# Shaping a minibinder against a MerR family regulator

Target, a MerR family transcriptional regulator from Alphaproteobacteria (possibly one domain of it): MASAGMTIGDAAARTQCTPATIRYYEEIGLLRPVGRGANGRRAYGHPEIHRLRFIRRCRDLNFPIDDIRSLLDVMDARAPSCLSARDLTLQHLETVRARRIELEALERTLKTMAATCTDACVARPASQCALIVDLAT

Starting design, an 87-residue minibinder: GRRKYSDSELLQAMERQMSEFFEDFAFDLEDAGDKGGIKKVKEDGYADLREHYRHIYDYLIENNASEELFALIFAMYEAALEIVLAA

In silico complex, binder last:
């Protein structure tokens, strides 16, 4: 059963993607259409596995699909230089920093809301819970 | 998105991915050999369809798909799930 190329299930297992994710990447053009083996089944080779792992790592870093498309252009030598990959990474870093600031603000808000619910609040009916009343407005 | 697709183009993309799913599912069923293998293929297929729907839903949102297309895609997914579970 070790034929030339892997099935979509094998490729998914090797790249920690799902078959649905691989089909999606093919549909949106991140992965090139793959060839077919003698049995008519799609066959994934090492170049496809390498590319899927690259995409997976970019997703792990929360790069959006459009940025991954641009990074793949660099990998495929369709971008003018490695500087475009650096610039995309620096842009993404600023996005991550902004999200961190937003999460820090959310954390402060949640701490304040939790602080309005003391041990005495736990003994009260839900209709008198300041936390629930505040969330309900 | 950068490019806006028509409802027809989105439906065609959905149909292509669904066709590829059932092609893979049929191959996996053929390879399974016994009740335990078939049960696993069905379980994996169910999970695969749910993930496929998540991708399509996001794609429809990004492209401002009509409510009619959302309803059609959901109905196609429910039908696909029934086929997988009945296999």
């Amino acid at each position: 059963m070790a034929s030339a190329g892997m099935t979509i299930g094998d490729a998914a297992a090797r790249t920690q993607c799902t078959p649905a994710t691989i089909r999606y990447y093919e549909e949106i053009g991140l992965l090139r259409p793959v060839g077919r083996g003698a049995n008519g089944r799609r066959a994934y080779g090492h170049p496809e596995i390498h590319r899927l792992r690259f995409i997976r790592r970019c997703r792990d870093l929360n790069f959006p699909i459009d940025d991954i498309r641009s990074l793949l252009d660099v990998m495929d030598a369709r971008a003018p230089s490695c500087l475009s990959a650096r610039d995309l990474t620096l842009q993404h870093l600023e996005t991550v920093r902004a999200r961190r600031i937003e999460l820090e603000a959310l954390e402060r808000t949640l701490k304040t809301m939790a602080a309005t619910c003391t041990d005495a609040c736990v003994a009260r009916p839900a209709s008198q819970c300041a936390l629930i009343v505040d969330l309900a407005t | 998105g950068r490019r806006k697709y028509s409802d027809s183009e989105l439906l065609q993309a959905m149909e292509r991915q669904m066709s590829e799913f059932f092609e893979d599912f049929a191959f996996d069923l053929e390879d399974a050999g016994d009740k335990g293998g078939i049960k696993k293929v069905k379980e994996d297929g169910y999970a695969d369809l749910r993930e496929h729907y998540r991708h399509i839903y996001d794609y429809l949102i990004e492209n401002n798909a009509s409510e009619e297309l959302f309803a059609l895609i959901f109905a196609m997914y429910e039908a696909a799930l029934e086929i997988v579970l009945a296999a």

The site on the target combines a helical stretch, including Ala20, Thr21, Arg23, Tyr24, Glu26 and Glu27, with loops bearing Thr18, Arg36, Arg41 and Arg42. The binder meets it with helices 1 and 2. From here on, target residues are marked as such, and all others belong to the binder.

Every structure and every effect on binding here is computed, not measured. Each step mutates the running best, which is initially the starting design.

## Step 1

On helix 1, Arg16 forms a salt bridge with target Glu27, Phe27 rests on target Gly40 and Arg41, and Asp28 pairs with target Arg41. Should p.Arg16Tyr + p.Phe27Arg + p.Asp28Val be considered a downgrade from the running best?

Result: Yes, a large predicted downgrade. The variant has no reliable placement on the target. Removing salt bridges while putting a positive charge near target Arg41 is a plausible cause.

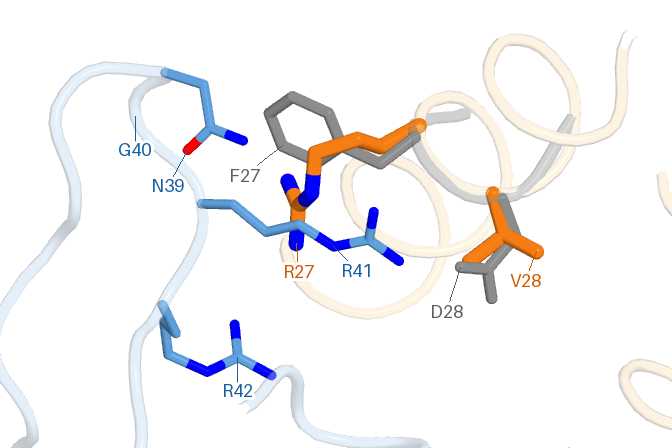
Binder p.Phe27Arg + p.Asp28Val, laid onto the earlier pose near target Gly40, Arg41 and Arg42, with old side chains gray, new ones orange and target residues blue. Throughout, dashed lines are the polar contacts of just the one model drawn; a bond that most other predictions lack is treated as absent in the text.

## Step 2

Arg16 pairs with target Glu27, Phe21 lies against target Arg23, and Tyr59 on helix 2 touches target Ile28. If the running best acquires p.Arg16Lys + p.Phe21Met + p.Tyr59Ile, which way does predicted binding move?

Result: Sharply downward, leaving the binding geometry uncertain. Lysine keeps the charge, but its shorter reach or the loss of the aromatic rings may loosen the fit.

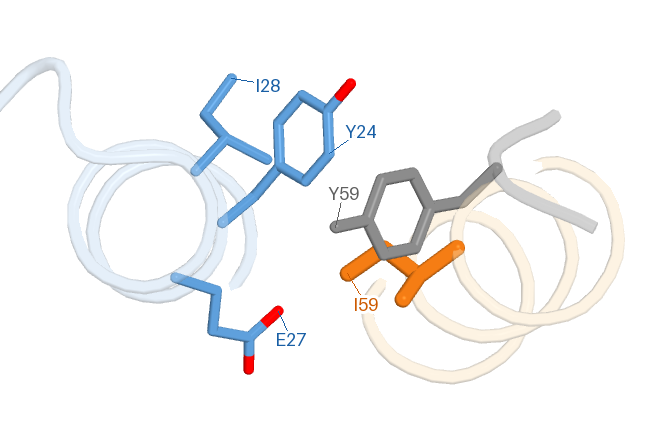
Binder p.Tyr59Ile near target Tyr24, Glu27 and Ile28.

## Step 3

Ala13 touches target Glu27, Phe27 covers target Gly40 and Arg41, and Glu51 on helix 2 meets target Thr18 and Ala20. Claim: p.Ala13Lys + p.Phe27His + p.Glu51Ser makes a better binder. Agree or disagree?

Result: Disagree; it is predicted to bind far worse. No trustworthy arrangement emerges. Lysine may crowd the space alanine fits, or serine may fall short of the target.

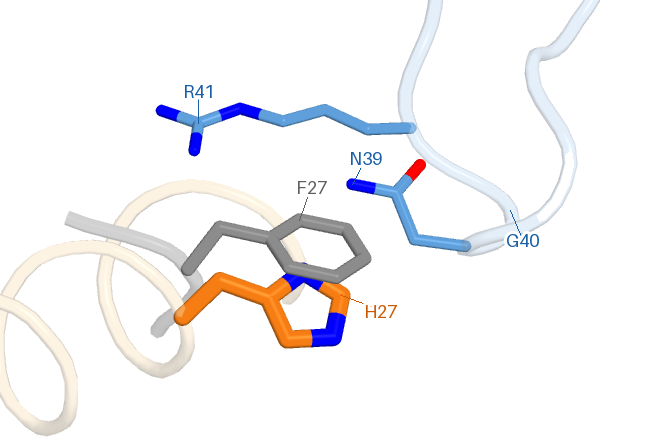
Binder p.Phe27His, laid onto the earlier pose near target Asn39, Gly40 and Arg41.

## Step 4

Glu20 touches target Arg42 but sits near the like-charged target Glu26. Asp24 contacts target Ile8 and pairs with target Arg23 and Arg42, while Asp28 pairs with target Arg41. Is p.Glu20Asp + p.Asp24Asn + p.Asp28Arg affinity-enhancing, affinity-reducing or neutral?

Result: Strongly affinity-reducing in the prediction, with no dependable docking. Neutralizing one acid and reversing another probably spoils the match to this arginine-rich surface.

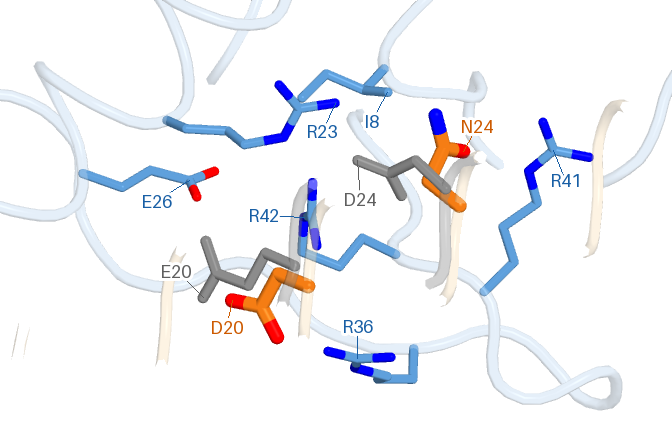
Binder p.Glu20Asp + p.Asp24Asn, laid onto the earlier pose near target Arg23, Glu26 and Arg42.

## Step 5

Glu20 still lies against target Arg42 and close to target Glu26; Gly37 on helix 2 has no regular target partner. Does p.Glu20Leu + p.Gly37Ala improve affinity?

Result: Yes, predicted affinity improves, and both mutations are carried forward. Leu20 keeps the contact with target Arg42 without the negative charge, which probably relieves repulsion. Ala37 stays off the target but may steady its helix. The gain comes although Glu23 loses its salt bridge to target Arg42 and Asp48 leaves target Pro19.

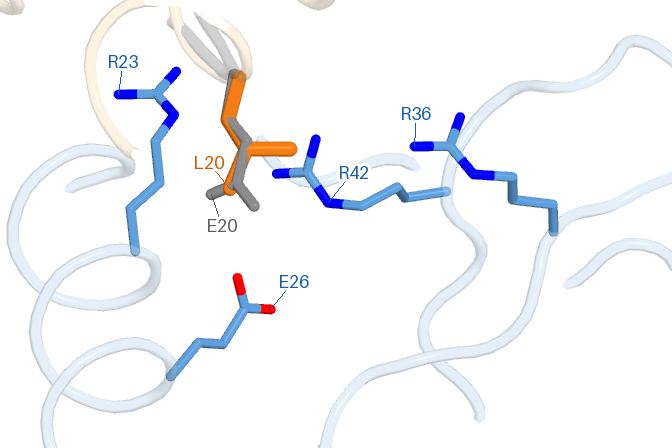
Binder p.Glu20Leu near target Arg23, Glu26, Arg36 and Arg42.

## Step 6

Phe27 rests on target Gly40 and Arg41, whereas Phe22 and Ile73 make no lasting target contact. Does p.Phe22Leu + p.Phe27Asn + p.Ile73Met weaken binding?

Result: No, it strengthens predicted binding and becomes the running best. Asn27 touches and hydrogen-bonds to target Arg41, whose salt bridge shifts from Asp28 to Glu30. Tyr59 also gains contact with target Tyr24. A small polar amide may suit the arginine better than a ring does, though Leu22 and Met73, still off the target, could contribute indirectly.

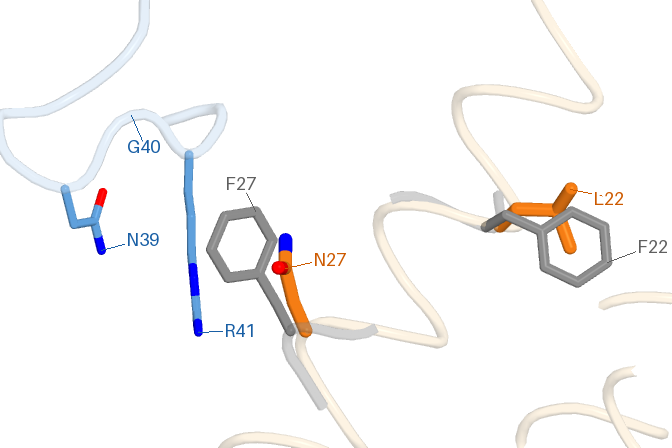
Binder p.Phe22Leu + p.Phe27Asn, with target Asn39, Gly40 and Arg41.

## Step 7

Asn27 and Glu30 both engage target Arg41. His55 on helix 2 sits against target Ala20, Thr21 and Tyr24, hydrogen-bonding to the threonine. Is p.Asn27Ala + p.Glu30Tyr + p.His55Tyr a downgrade?

Result: Yes, a predicted downgrade. Tyr55 reproduces the histidine's contacts, but Ala27 only touches target Arg41 and Tyr30 has no steady partner. The lost polar bonds to that arginine are the likelier cause.

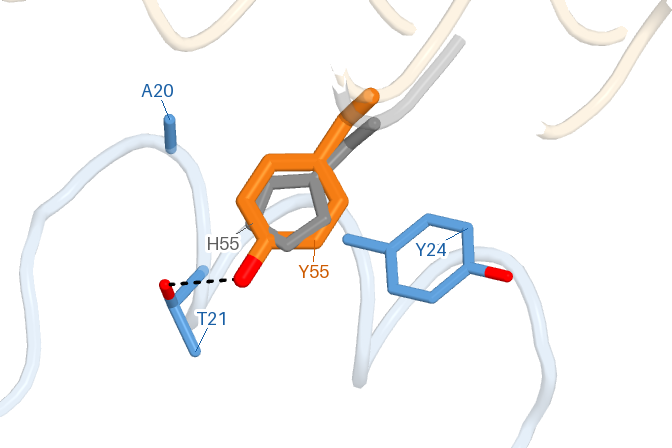
Binder p.His55Tyr near target Ala20, Thr21 and Tyr24.

## Step 8

Leu20 touches target Arg42 and Phe21 touches target Arg23. Asp24 pairs with both arginines and packs against target Ile8 and Arg23. With p.Leu20Met + p.Phe21Leu + p.Asp24Glu, which way would binding move?

Result: Downward, the prediction suggests. Most contacts survive, including the salt bridges at position 24, and Met20 also reaches target Arg23. However, Gln17 loses its hydrogen bonds to target Glu27 and the target Arg23 backbone, and Asn27 loses its bond to target Arg41. The reshaped side chains may nudge helix 1 out of place.

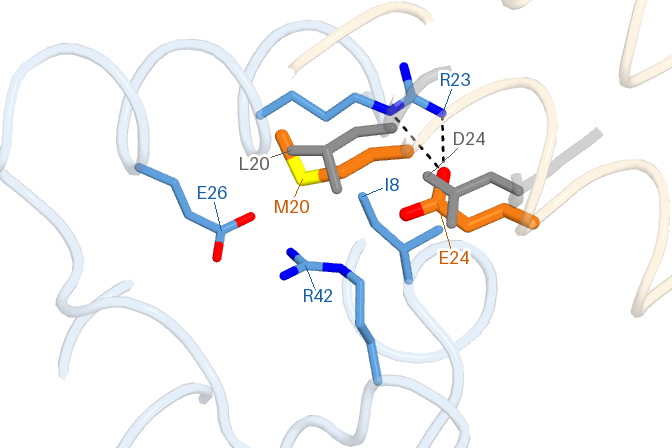
Binder p.Leu20Met + p.Asp24Glu near target Ile8, Arg23 and Arg42.

## Step 9

On helix 2, His52 only grazes target Ala20 and Arg23. Ile56, and Glu78 on helix 3, have no stable target contact. Claim: p.His52Thr + p.Ile56Met + p.Glu78Lys binds better. Agree or disagree?

Result: Agree, it is predicted to bind better, and all three mutations are kept. Thr52 hydrogen-bonds to target Arg23, and the longer, flexible Met56 reaches target Tyr24; Lys78 remains off the interface. These additions seem to outweigh hydrogen bonds lost from Gln17 to target Glu27, Asn27 to target Arg41, and Asp48 to the target Ala20 backbone.

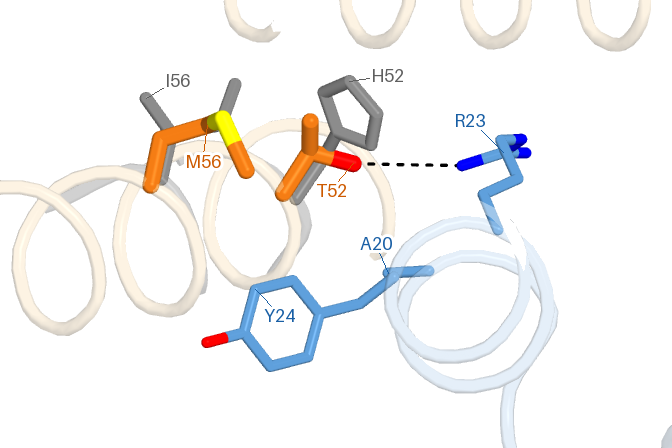
Binder p.His52Thr + p.Ile56Met near target Ala20, Arg23 and Tyr24.

## Step 10

Asp34 in a loop and Lys42 and Asp58 on helix 2 have no consistent target partners. How would you classify the effect of p.Asp34Ser + p.Lys42Ala + p.Asp58Asn on affinity?

Result: Neutral in the prediction, so the running best stands. The replacements also stay clear of the target, and Asp48 regains its bond to the target Ala20 backbone without evident benefit.

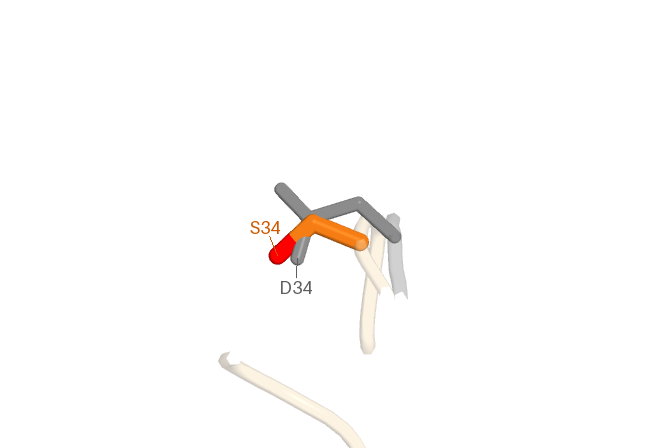
Binder p.Asp34Ser, with no target residue close enough to draw.

## Step 11

Gly1 brushes target Asp66, while Ala13 touches target Glu27 and Arg16 pairs with it. Can you say whether p.Gly1Ser + p.Ala13Val + p.Arg16Leu improves affinity?

Result: No, predicted affinity drops. Val13 still touches target Glu27, but Leu16 hardly does, and Gln17 loses contact with it. Ser1 has no steady partner. Leaving the target's carboxylate without its positive counterpart is the likely cost.

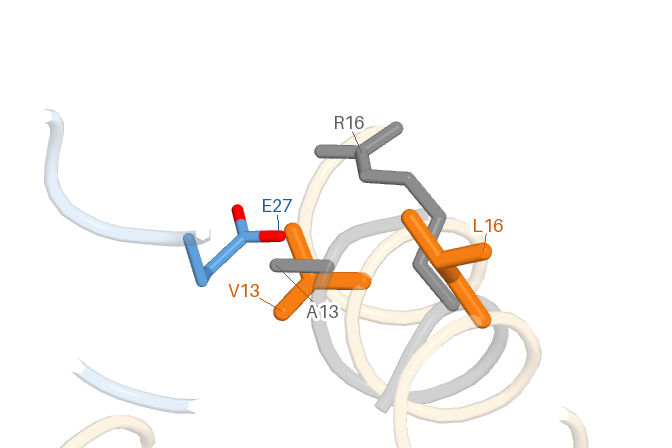
Binder p.Ala13Val + p.Arg16Leu near target Glu27.

## Step 12

Arg16 pairs with target Glu27, Leu20 lies on target Arg42, and Glu62 skims target Tyr24. Does p.Arg16Tyr + p.Leu20Ala + p.Glu62Gln weaken binding?

Result: Yes, as modelled. Tyr16 hydrogen-bonds to target Glu26, Ala20 touches target Arg23 instead of Arg42, and Gln62 remains marginal. Glu23 and Asn27 recover polar contacts, but these apparently cannot offset the missing Arg16 salt bridge, the smaller side chain at 20, and Met56 slipping off target Tyr24.

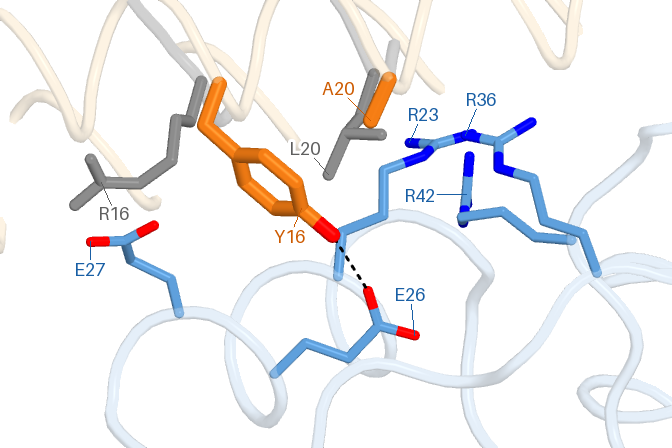
Binder p.Arg16Tyr + p.Leu20Ala near target Arg23, Glu26, Glu27 and Arg42.

## Step 13

Neither Ser8 on helix 1 nor Val41 on helix 2 regularly meets the target. Should p.Ser8Ala + p.Val41Ala count as a downgrade?

Result: No, the prediction is essentially a lateral move, and it is not adopted. Neither alanine engages the target, which probably explains the indifference.

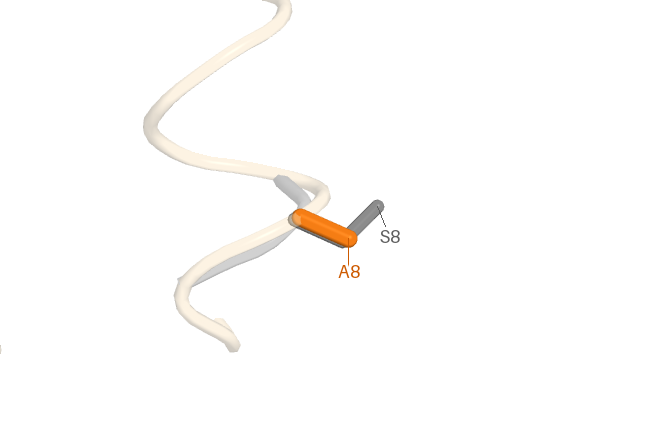
Binder p.Ser8Ala, with no target residue close enough to draw.

## Step 14

Arg16 pairs with target Glu27. Glu51 hydrogen-bonds to target Thr18 and Thr21 and touches target Ala20, while His55 contacts target Ala20, Thr21 and Tyr24. Where would p.Arg16Ala + p.Glu51Pro + p.His55Tyr take binding?

Result: Steeply downward in the prediction. Ala16 scarcely reaches target Glu27, and Pro51 keeps only target Ala20. Tyr55 again preserves the histidine's contacts, but Tyr59 leaves target Tyr24 and Ile28. Both helices lose polar anchors, and proline, which lacks a backbone NH, may also distort helix 2.

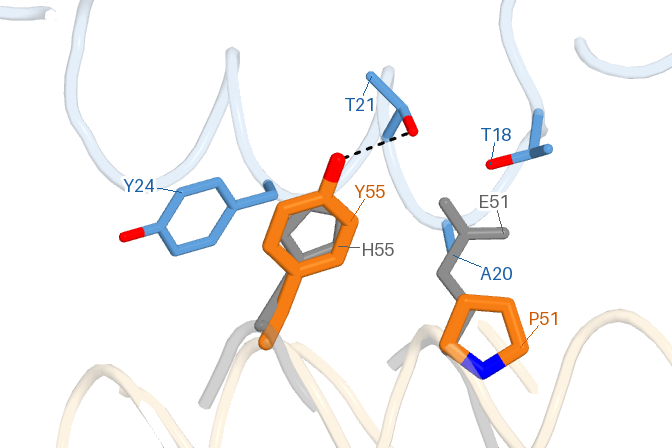
Binder p.Glu51Pro + p.His55Tyr near target Thr18, Ala20, Thr21 and Tyr24.

## Step 15

Val41 and Arg50 on helix 2 make no sustained target contact. Claim: p.Val41Ala + p.Arg50Gln binds better than the running best. Agree or disagree?

Result: Disagree; predicted binding is about equal, and the running best stays. Neither new residue meets the target. Asn27 regains its hydrogen bond to target Arg41, suggesting that this bond alone counts for little.

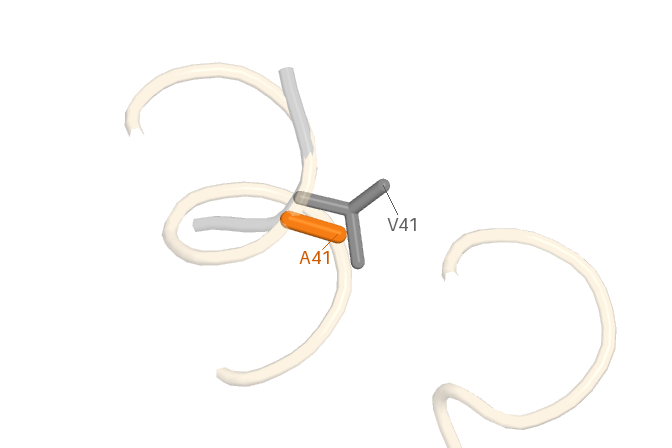
Binder p.Val41Ala, with no target residue close enough to draw.

## Step 16

Asn64 in a loop and Leu81 on helix 3 lie outside the interface. Does p.Asn64Asp + p.Leu81Phe enhance affinity, reduce it or leave it alone?

Result: It is predicted to be neutral and is not kept. The added charge and ring find no target partner, and the contacts are unchanged.

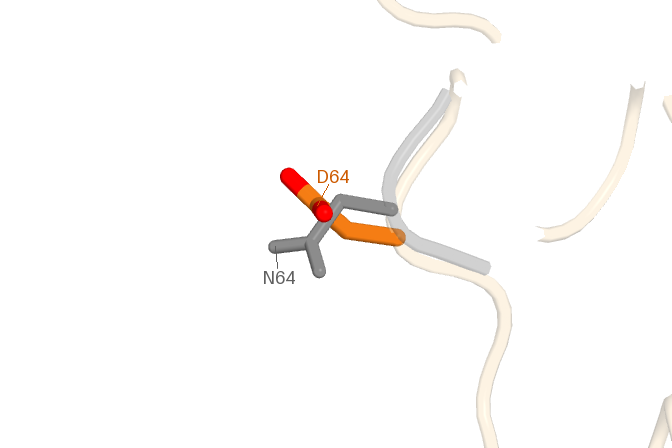
Binder p.Asn64Asp, with no target residue close enough to draw.

## Step 17

Asp44 on helix 2 and Tyr77 on helix 3 lack steady target contacts. Would p.Asp44Glu + p.Tyr77Phe improve affinity?

Result: No, predicted affinity is steady, so the running best is unchanged. Both mutations conserve most of the original chemistry, and neither creates a contact.

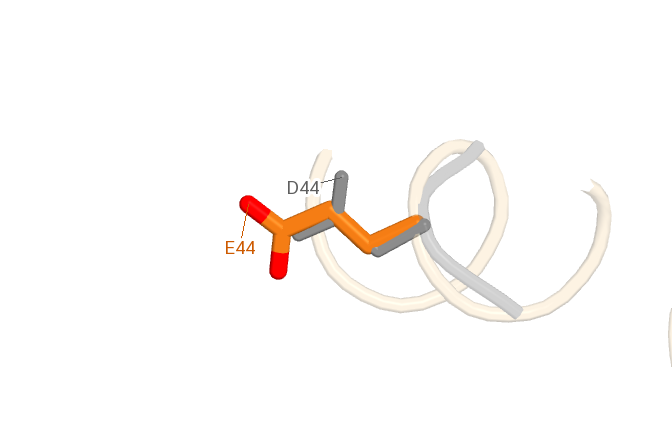
Binder p.Asp44Glu, with no target residue close enough to draw.

## Step 18

Arg2 touches target Asp66 but sits near the like-charged target Arg69. Asp48 on helix 2 forms a salt bridge with target Arg23. Does p.Arg2Asp + p.Asp48Trp weaken binding?

Result: Yes, predicted binding weakens. Asp2 makes no lasting contact. Trp48 settles on target Thr18 and Pro19, but the salt bridge goes, as does the Thr52 hydrogen bond to target Arg23. The new packing seems a poor exchange for that arginine's polar partners.

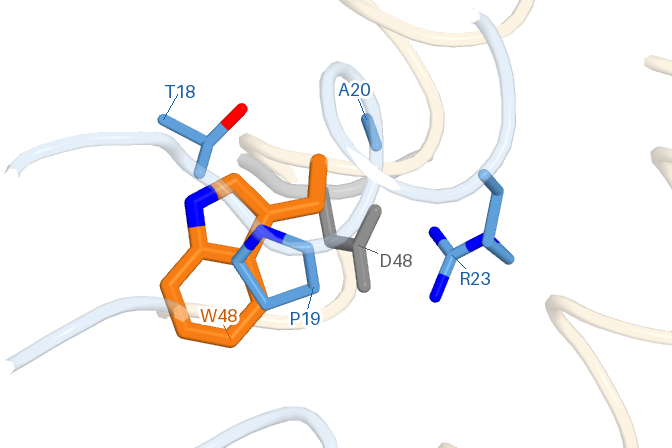
Binder p.Asp48Trp near target Thr18, Pro19 and Arg23.

## Step 19

Arg16 pairs with target Glu27, and Glu30 with target Arg41. Gln17 touches target Arg23 and Glu27 and hydrogen-bonds to the arginine's backbone. Is p.Arg16Tyr + p.Gln17Phe + p.Glu30Gly a downgrade?

Result: Yes, a computed downgrade. Tyr16 only grazes target Glu27, Gly30 has no partner, and Phe17 lies against target Arg23 and Tyr24 without the hydrogen bond. Thr52 and Met56 lose their contacts with those same residues, perhaps displaced by the ring. Glu23 regains target Arg42, evidently too little to compensate.

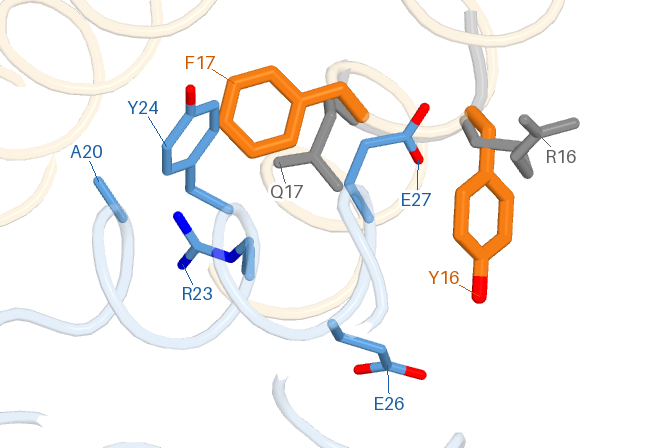
Binder p.Arg16Tyr + p.Gln17Phe near target Arg23, Tyr24 and Glu27.

## The final design

The best design is the variant from step 9, carrying p.Glu20Leu + p.Phe22Leu + p.Phe27Asn + p.Gly37Ala + p.His52Thr + p.Ile56Met + p.Ile73Met + p.Glu78Lys. It is predicted to bind far better than the start, with a confidently modelled interface.

Final sequence: GRRKYSDSELLQAMERQMSLFLEDFANDLEDAGDKGAIKKVKEDGYADLRETYRHMYDYLIENNASEELFALMFAMYKAALEIVLAA

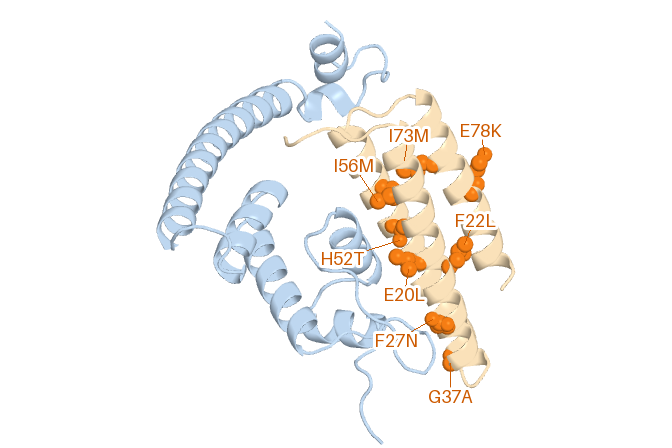
The whole final complex, with the target pale blue, the binder pale orange and side chains that differ from the start as orange spheres.

## What this target wants

Because every step combines mutations, preferences at single positions are inferences.

On helix 1, the predictions favor acids facing the target's arginines: Glu23 for target Arg36, Asp24 for target Arg23 and Arg42, and Glu30 and Asp31 for target Arg41, with a small polar Asn27 alongside. Near the target's acidic pair, they favor an uncharged Leu20 by target Glu26 and Arg16 opposite target Glu27; every variant replacing Arg16 fares worse. Gln17 and Phe21 fit against target Arg23.

On helix 2, they favor Asp48 and Thr52 as polar partners for target Arg23, and Glu51 to hydrogen-bond with target Thr18 and Thr21. His55, Met56 and Tyr59 supply rings and nonpolar surface around target Tyr24.

The predictions disfavor trading salt bridges for hydrophobic bulk, placing positive charge near target Arg41, keeping an acid at position 20, and putting proline at 51. Steps that mutate only positions away from the interface leave predicted binding about where it was.